# Nanobody variants against Atlantic cod hemoglobin subunit alpha-2

Target, hemoglobin subunit alpha-2 from Gadus morhua: SLSSKQKATVKDFFSKMSTRSDDIGAEALSRLVAVYPQTKSYFSHWKDASPGSAPVRKHGITTMGGVYDAVGKIDDLKGGLLSLSELHAFMLRVDPVNFKLLAHCMLVCMSMIFPEEFTPQVHVAVDKFLAQLALALAEKYR

Starting nanobody, numbered sequentially along the chain: EVQLVESGGGLVQPGRSLTLSCAASGFTVEFYTMGWYRQAPGKQRELVAAIRVGTTNYADSVKGRFTISRDNAKNSIYLQMNSLRPEDTALYYCALQNEFSYDLGPEAMSYWGQGTQVTVSS

Here is the predicted structure of the unmutated complex.
Amino acid sequence: SLSSKQKATVKDFFSKMSTRSDDIGAEALSRLVAVYPQTKSYFSHWKDASPGSAPVRKHGITTMGGVYDAVGKIDDLKGGLLSLSELHAFMLRVDPVNFKLLAHCMLVCMSMIFPEEFTPQVHVAVDKFLAQLALALAEKYR
Amino acid sequence: EVQLVESGGGLVQPGRSLTLSCAASGFTVEFYTMGWYRQAPGKQRELVAAIRVGTTNYADSVKGRFTISRDNAKNSIYLQMNSLRPEDTALYYCALQNEFSYDLGPEAMSYWGQGTQVTVSS
Repeated sequence: SLSSKQKATVKDFFSKMSTRSDDIGAEALSRLVAVYPQTKSYFSHWKDASPGSAPVRKHGITTMGGVYDAVGKIDDLKGGLLSLSELHAFMLRVDPVNFKLLAHCMLVCMSMIFPEEFTPQVHVAVDKFLAQLALALAEKYR
Repeated sequence: EVQLVESGGGLVQPGRSLTLSCAASGFTVEFYTMGWYRQAPGKQRELVAAIRVGTTNYADSVKGRFTISRDNAKNSIYLQMNSLRPEDTALYYCALQNEFSYDLGPEAMSYWGQGTQVTVSS
């Protein structure tokens, strides 16, 4: 689990990347379907999976909105992070198994867009945070 | 417990300015969608301005005159209202979207303050 220092690291990085959050969401989703083609079935209605396309950008906004909600609840991820409504939003767009794959893509995009800020210490903290979020989604889903 | 406390309302002449404040507790404002809404007598509650991670949204009637902002250190959001008009007279509410929704309508907001009255009249 995350230490107090790692939680502070996650909050600080997410604050810094906030102006590019929409770009990270769209790029990560576009990368998801390209790198993990088995995920294409969840997005069959996307005619254009490029990060500039409207449906990819809209879904990216929703996904990153949910991730930012989780950052706000980082001190109590298990206790009340994911309501039924939050779970439905994630499940209708991203299967919990696919969220782990999406998390990998998000880490890549974060490193590409914020190379100076995405230090090894940030990488470890954010990776742990996203893994805990994926676990919480899987527990609530099941 | 989530609490939202608005302040800064009052009676002002047309053309003047006011700043509304919303002090939040029970959550960190930085990472959530929040907004200002208003309700004039006999009308439905409507969006005035919203602030998300990385973006802001404004009703057409206030665009260019009102500015929403966030102060993470004070865990507060603000509404700077310039060039006030009589039609801006309303009870102004601060609201929190605890669970992200692309929709910014009042129905998509989870928590509400009690409101602060703004009256614009000569």

All structures and binding outcomes described here were computed, not measured.

## E30V, F100W and Y102F

In the starting nanobody, the first reference, E30 (CDR1) hydrogen-bonded to target S15. In CDR3, F100 contacted target I61, T62, G65 and D69, and Y102 lay against target K58 and I61. When binding was modelled for E30V, F100W and Y102F together, the result was a large gain, and this design became the reference.

The pose shifted: V30 met target S15 and Y68, W100 met target D69 and L87, and F102 met target T62, E86 and F90, with a backbone hydrogen bond to E86. Covering the nonpolar L87 and F90 with aromatic rings may have helped, although no mutation was isolated.

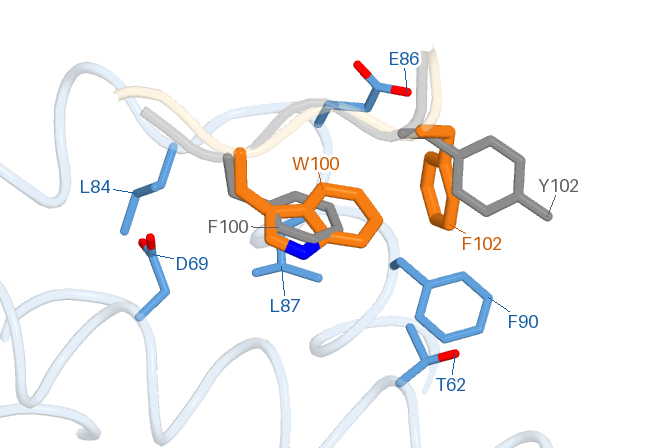
F100W and Y102F near target D69, E86, L87 and F90 (blue), with old side chains gray, new ones orange and the old binder overlaid on the new pose. Each close-up shows one of several predicted models, with close polar atoms joined by dashes; the description keeps to bonds found in a majority of the models.

## Y32H, E99F and F102L

Binder Y32 (CDR1) hydrogen-bonded to the backbone of target G72, E99 (CDR3) touched target S83, and F102 engaged target T62, E86 and F90. Against the reference, Y32H, E99F and F102L were predicted to give a poorer binder.

H32 hydrogen-bonded to target D69 and F99 stayed against target S83, but L102 only grazed target T62. Losing the ring at 102 was one possible cause.

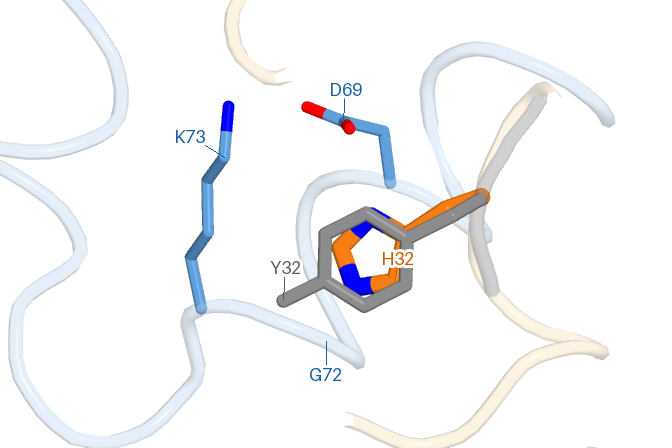
Y32H beside target D69, G72 and K73.

## N98E

The backbone of binder N98 (CDR3) hydrogen-bonded to target K73. Were the binder to carry N98E, its affinity was expected to fall.

E98 kept that bond without gaining a salt bridge, while binder T55 lost target I61 and binder F102 lost part of its hold. The added charge may have unsettled the loop.

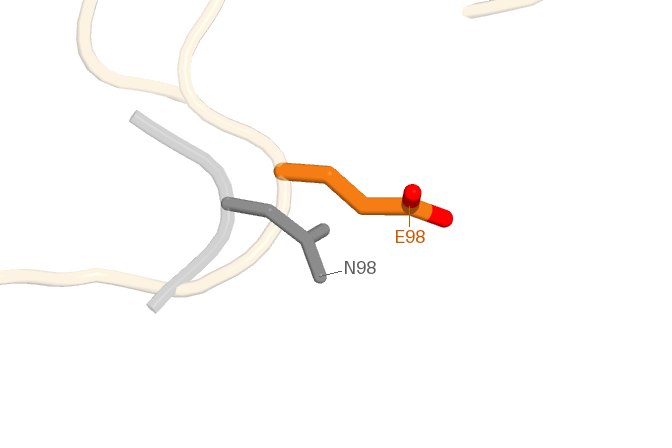
N98E, with no target residue near enough to be drawn.

## Y32L, S101N and D103H

Binder Y32 contacted target G72, while in CDR3, S101 hydrogen-bonded to target E86 and D103 brushed it. Y32L, S101N and D103H probably impaired binding severely, according to the prediction.

No reliable pose emerged, so contacts could not explain the loss.

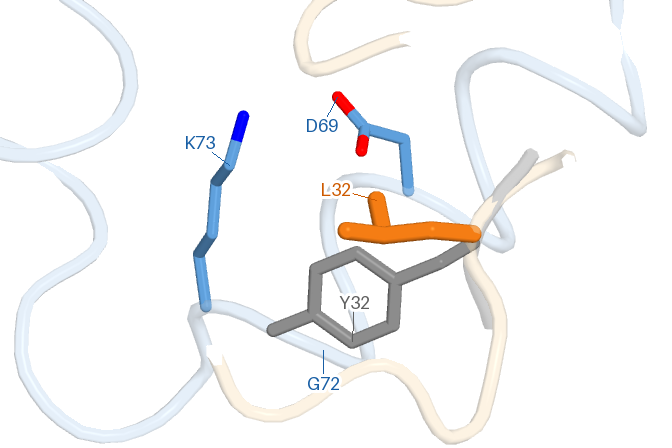
Y32L with target D69, G72 and K73.

## Y32S

Y32S removed the binder ring that rested on target G72. The predicted effect on the binder's hold was neither tightening nor loosening, and the reference was kept.

S32 made no persistent target contact, which suggested that the tyrosine's contacts were dispensable.

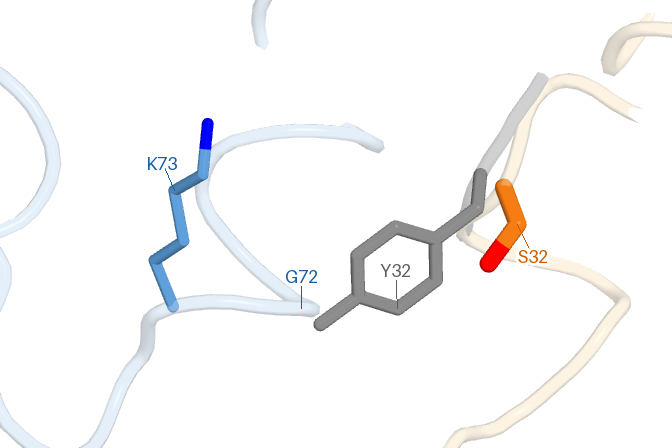
Y32S near target G72 and K73.

## V53G

V53G removed a CDR2 side chain seated against target S18 and Y68. Modelling suggested far poorer binding.

G53 only skimmed target S21 and Y68. Glycine probably left a gap and made the loop more flexible, which new backbone hydrogen bonds elsewhere did not offset.

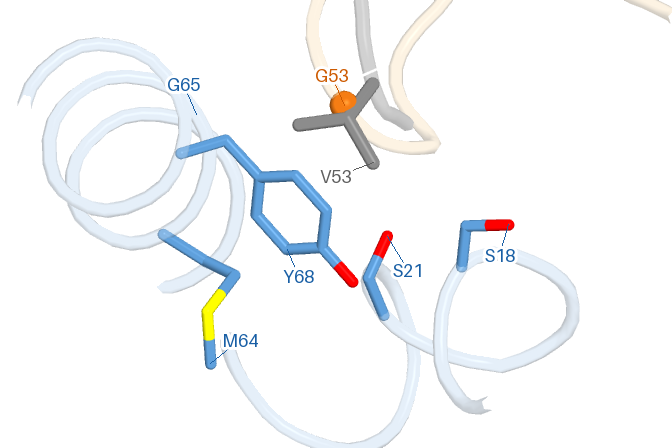
V53G near target S18, S21 and Y68.

## F102D

Binder F102 lay against target T62, E86 and F90. Computed binding for the F102D design showed a loss relative to the reference.

D102 had no lasting target contact. A carboxylate probably suited neither the nonpolar F90 nor the acidic E86.

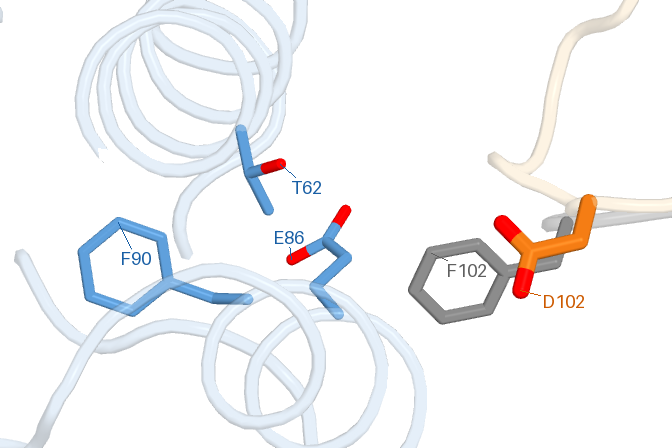
F102D near target T62, E86 and F90.

## E99H

Binder E99 rested against target S83. E99H was predicted to make a slightly better binder and was carried into the reference.

H99 kept the contact and added a hydrogen bond to S83, a plausible source of the small gain.

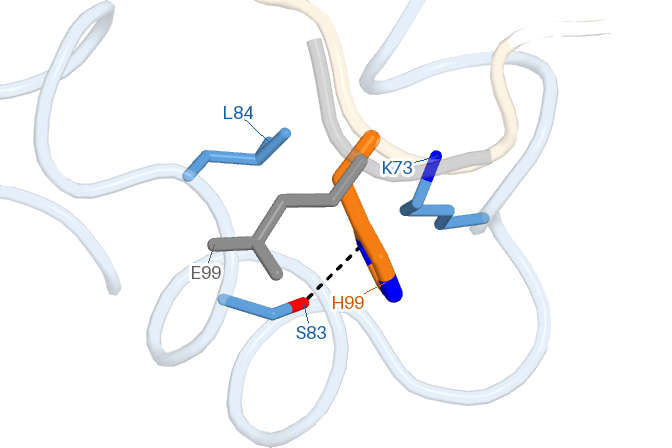
E99H beside target K73, S83 and L84.

## H99E, W100Y and F102D

Binder H99 bonded to target S83, W100 touched target T62, D69 and L87, and F102 engaged target T62, E86 and F90. With H99E, W100Y and F102D, affinity was expected to drop.

E99 still bonded to target S83, but Y100 moved onto target E86, and D102 brought a like charge close to that glutamate. Repulsion and reduced nonpolar contact may both have contributed.

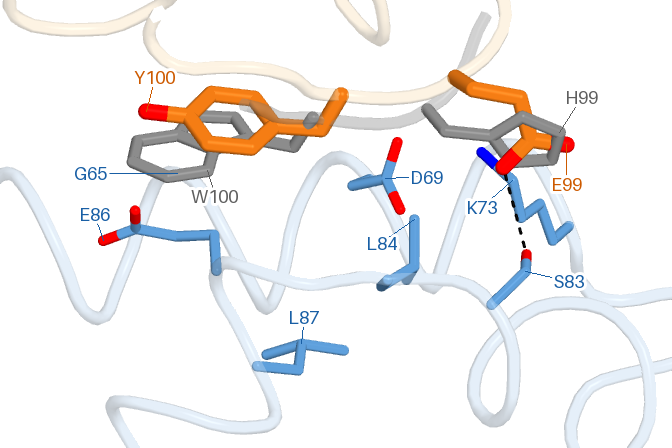
W100Y and H99E near target D69, S83, E86 and L87.

## N98Q

N98Q lengthened the binder residue whose backbone bonded to target K73. It probably made no difference to binding, as modelled, and was not retained.

Q98 preserved the bond. Since the similarly sized glutamate had fared worse, charge appeared to matter more here than length.

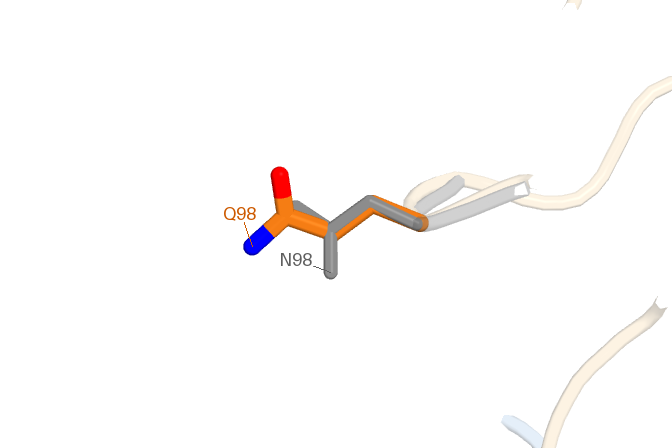
N98Q, with no target residue within drawing range.

## V53Y

V53Y enlarged the binder side chain facing target S18 and Y68. The predicted effect was a much looser hold.

Y53 kept both contacts and reached target G65, but binder V30 lost target Y68 and binder T55 lost target I61. The bulky ring probably displaced its neighbors.

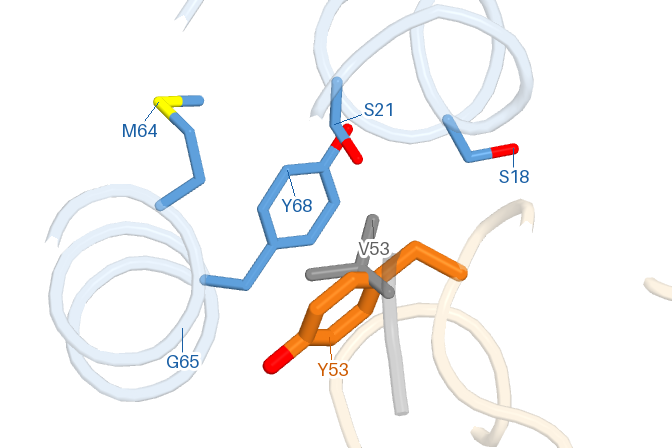
V53Y near target S18, G65 and Y68.

## H99L

H99L replaced the binder histidine that hydrogen-bonded to target S83. The calculation suggested poorer binding.

L99 lay against target Y68 and D69 instead, and binder Y32 and T55 lost their contacts. A side chain unable to hydrogen-bond may have let the loop rearrange.

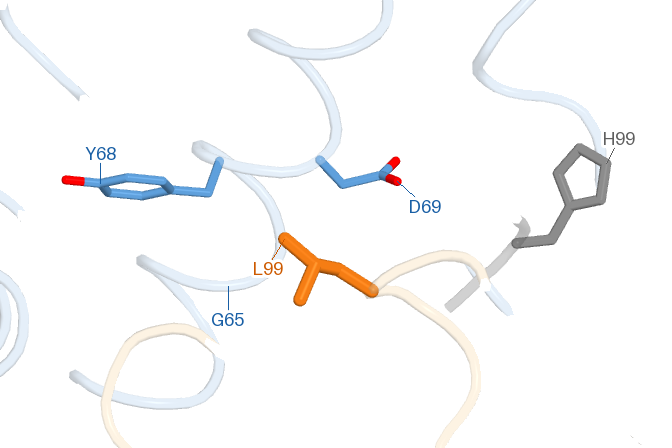
H99L near target G65, Y68 and D69, with the old binder overlaid on the new pose.

## H99E, W100F and S101T

Binder H99 and S101 hydrogen-bonded to target S83 and E86, respectively, and W100 touched target T62, D69 and L87. Predicted binding for H99E, W100F and S101T was roughly on a par with the reference, which was kept.

E99 and T101 made only glancing contacts, whereas F100 met target D69 and F90, and binder R52 engaged target G65. The new contacts may have balanced the losses.

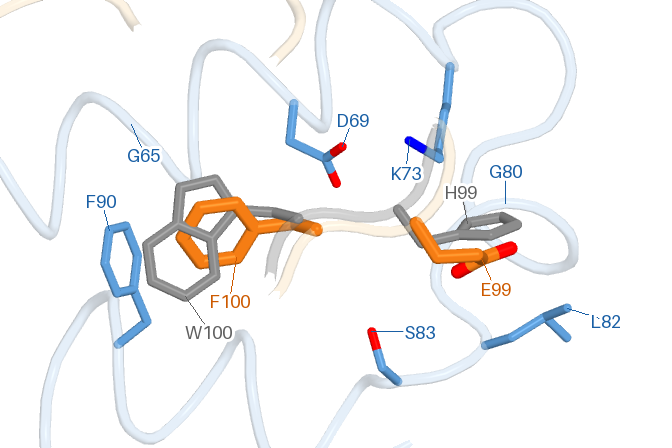
W100F and H99E near target D69, S83 and F90.

## V53I

V53I added one carbon to the binder side chain against target S18 and Y68. It was predicted to leave the binder weaker than the reference.

I53 also reached target S21, but binder Y32, H99 and F102 each lost an interaction. Taken with glycine and tyrosine, this implied a site closely matched to valine.

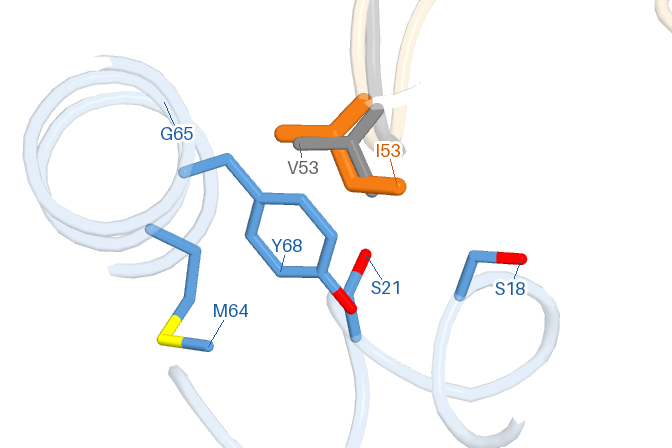
V53I near target S18, S21 and Y68.

## Y32Q

Binder Y32 rested on target G72 and bonded to its backbone. Were Y32Q introduced, affinity was expected to decline.

Q32 only brushed target D69, G72 and K73, and binder W100 lost target D69. Because serine had been tolerated, rearranged CDR3 contacts seemed a likelier cause than the missing ring.

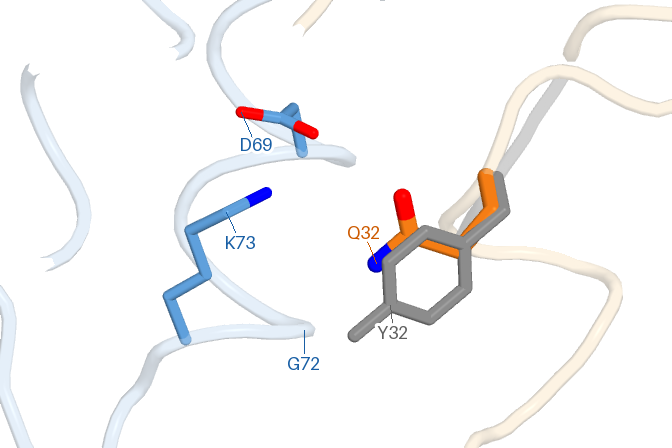
Y32Q beside target D69, G72 and K73.

## T55L

Binder T55 (CDR2) sat against target I61. By the prediction, T55L probably impaired binding.

L55 scarcely reached I61, and binder H99 left target S83. Although more hydrophobic, leucine may have fitted less well than the compact threonine.

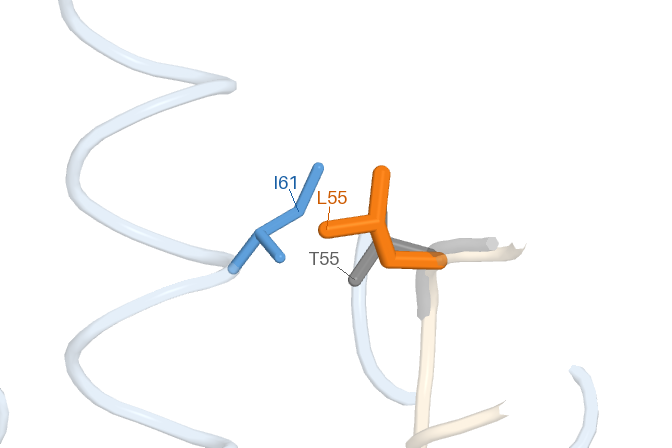
T55L beside target I61.

## S101K

S101K replaced the binder serine that hydrogen-bonded to target E86. The predicted effect was a tighter hold, and this design became the reference.

K101 lay along E86. Attraction between opposite charges was a plausible reason, although no salt bridge was modelled.

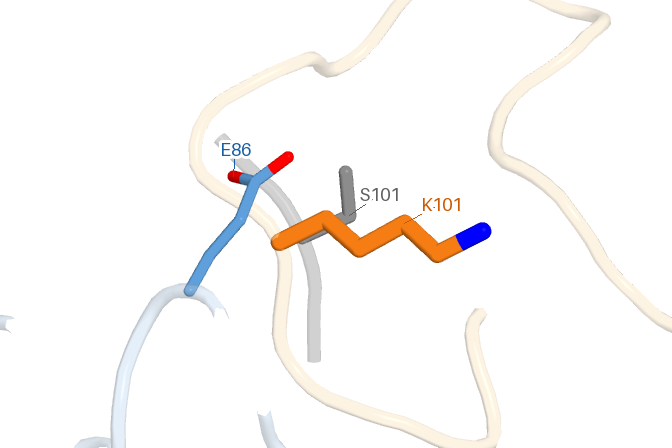
S101K beside target E86.

## W100Q

In this reference, binder W100 covered target T62, G65 and D69, and its backbone bonded to D69. Modelling W100Q suggested weaker binding.

Q100 touched target D69, L87 and M91, without the backbone bond. A flexible amide probably could not replace a broad ring lying over the helix at target G65.

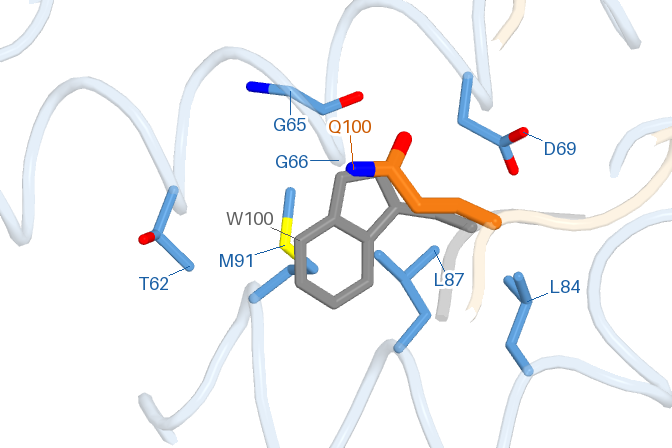
W100Q near target T62, G65, D69, L87 and M91.

## H99D

Binder H99 now lay against target K73, S83 and L84. When binding was computed for H99D, the result was a loss relative to the reference.

D99 formed a salt bridge with target K73 and a hydrogen bond to target S83, but binder W100 lost target G65 and its bond to target D69. Those losses, and the cost of desolvating a carboxylate, may have outweighed the new bonds.

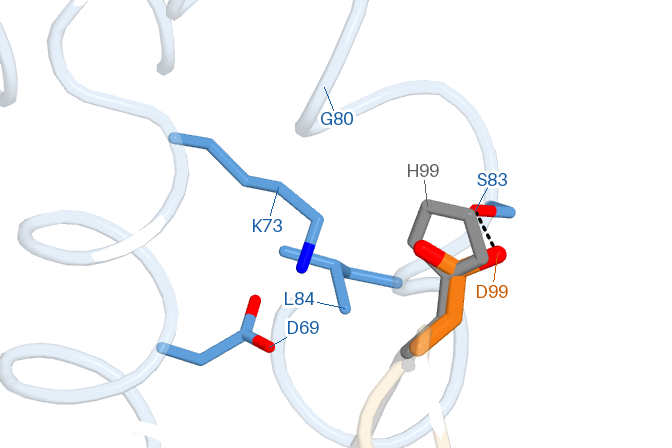
H99D near target D69, K73, S83 and L84.

## E30V, E99H, F100W, S101K and Y102F combined

The best design carried these five mutations and was predicted to bind far better than the start, with a confidently modelled interface.

Its sequence: EVQLVESGGGLVQPGRSLTLSCAASGFTVVFYTMGWYRQAPGKQRELVAAIRVGTTNYADSVKGRFTISRDNAKNSIYLQMNSLRPEDTALYYCALQNHWKFDLGPEAMSYWGQGTQVTVSS

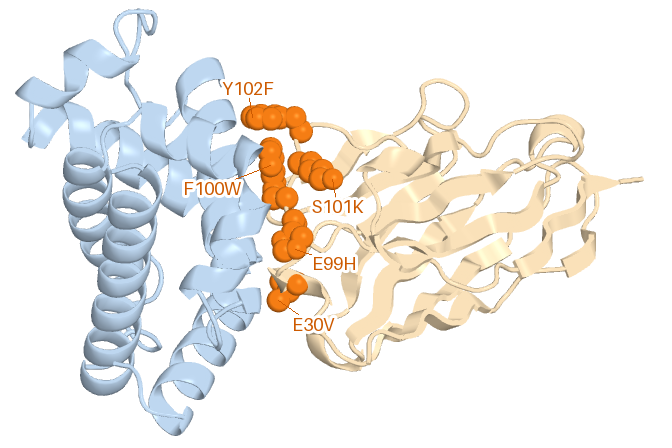
The whole complex, with the target pale blue, the binder pale orange and the side chains changed by E30V, E99H, F100W, S101K and Y102F as orange spheres.

The predictions favored aromatic rings at binder positions 100 and 102, covering the helical surface at target T62, G65, D69 and E86. They preferred lysine at 101, beside target E86, and, slightly, histidine at 99, beside target S83. In CDR2 they favored compact, branched side chains: valine at 53 against target S18 and Y68, and threonine at 55 against target I61. In CDR1, F31 contacted target K11, Y68, V71 and G72 but was never varied, V30 was never tested alone, and position 32 accepted tyrosine or serine.

The predictions disfavored glutamate at binder position 98, aspartate or leucine at 99, aspartate at 102, glutamine at 32 or 100, leucine at 55, and either shrinking or enlarging residue 53. Even a new salt bridge brought no predicted gain when neighboring contacts were lost.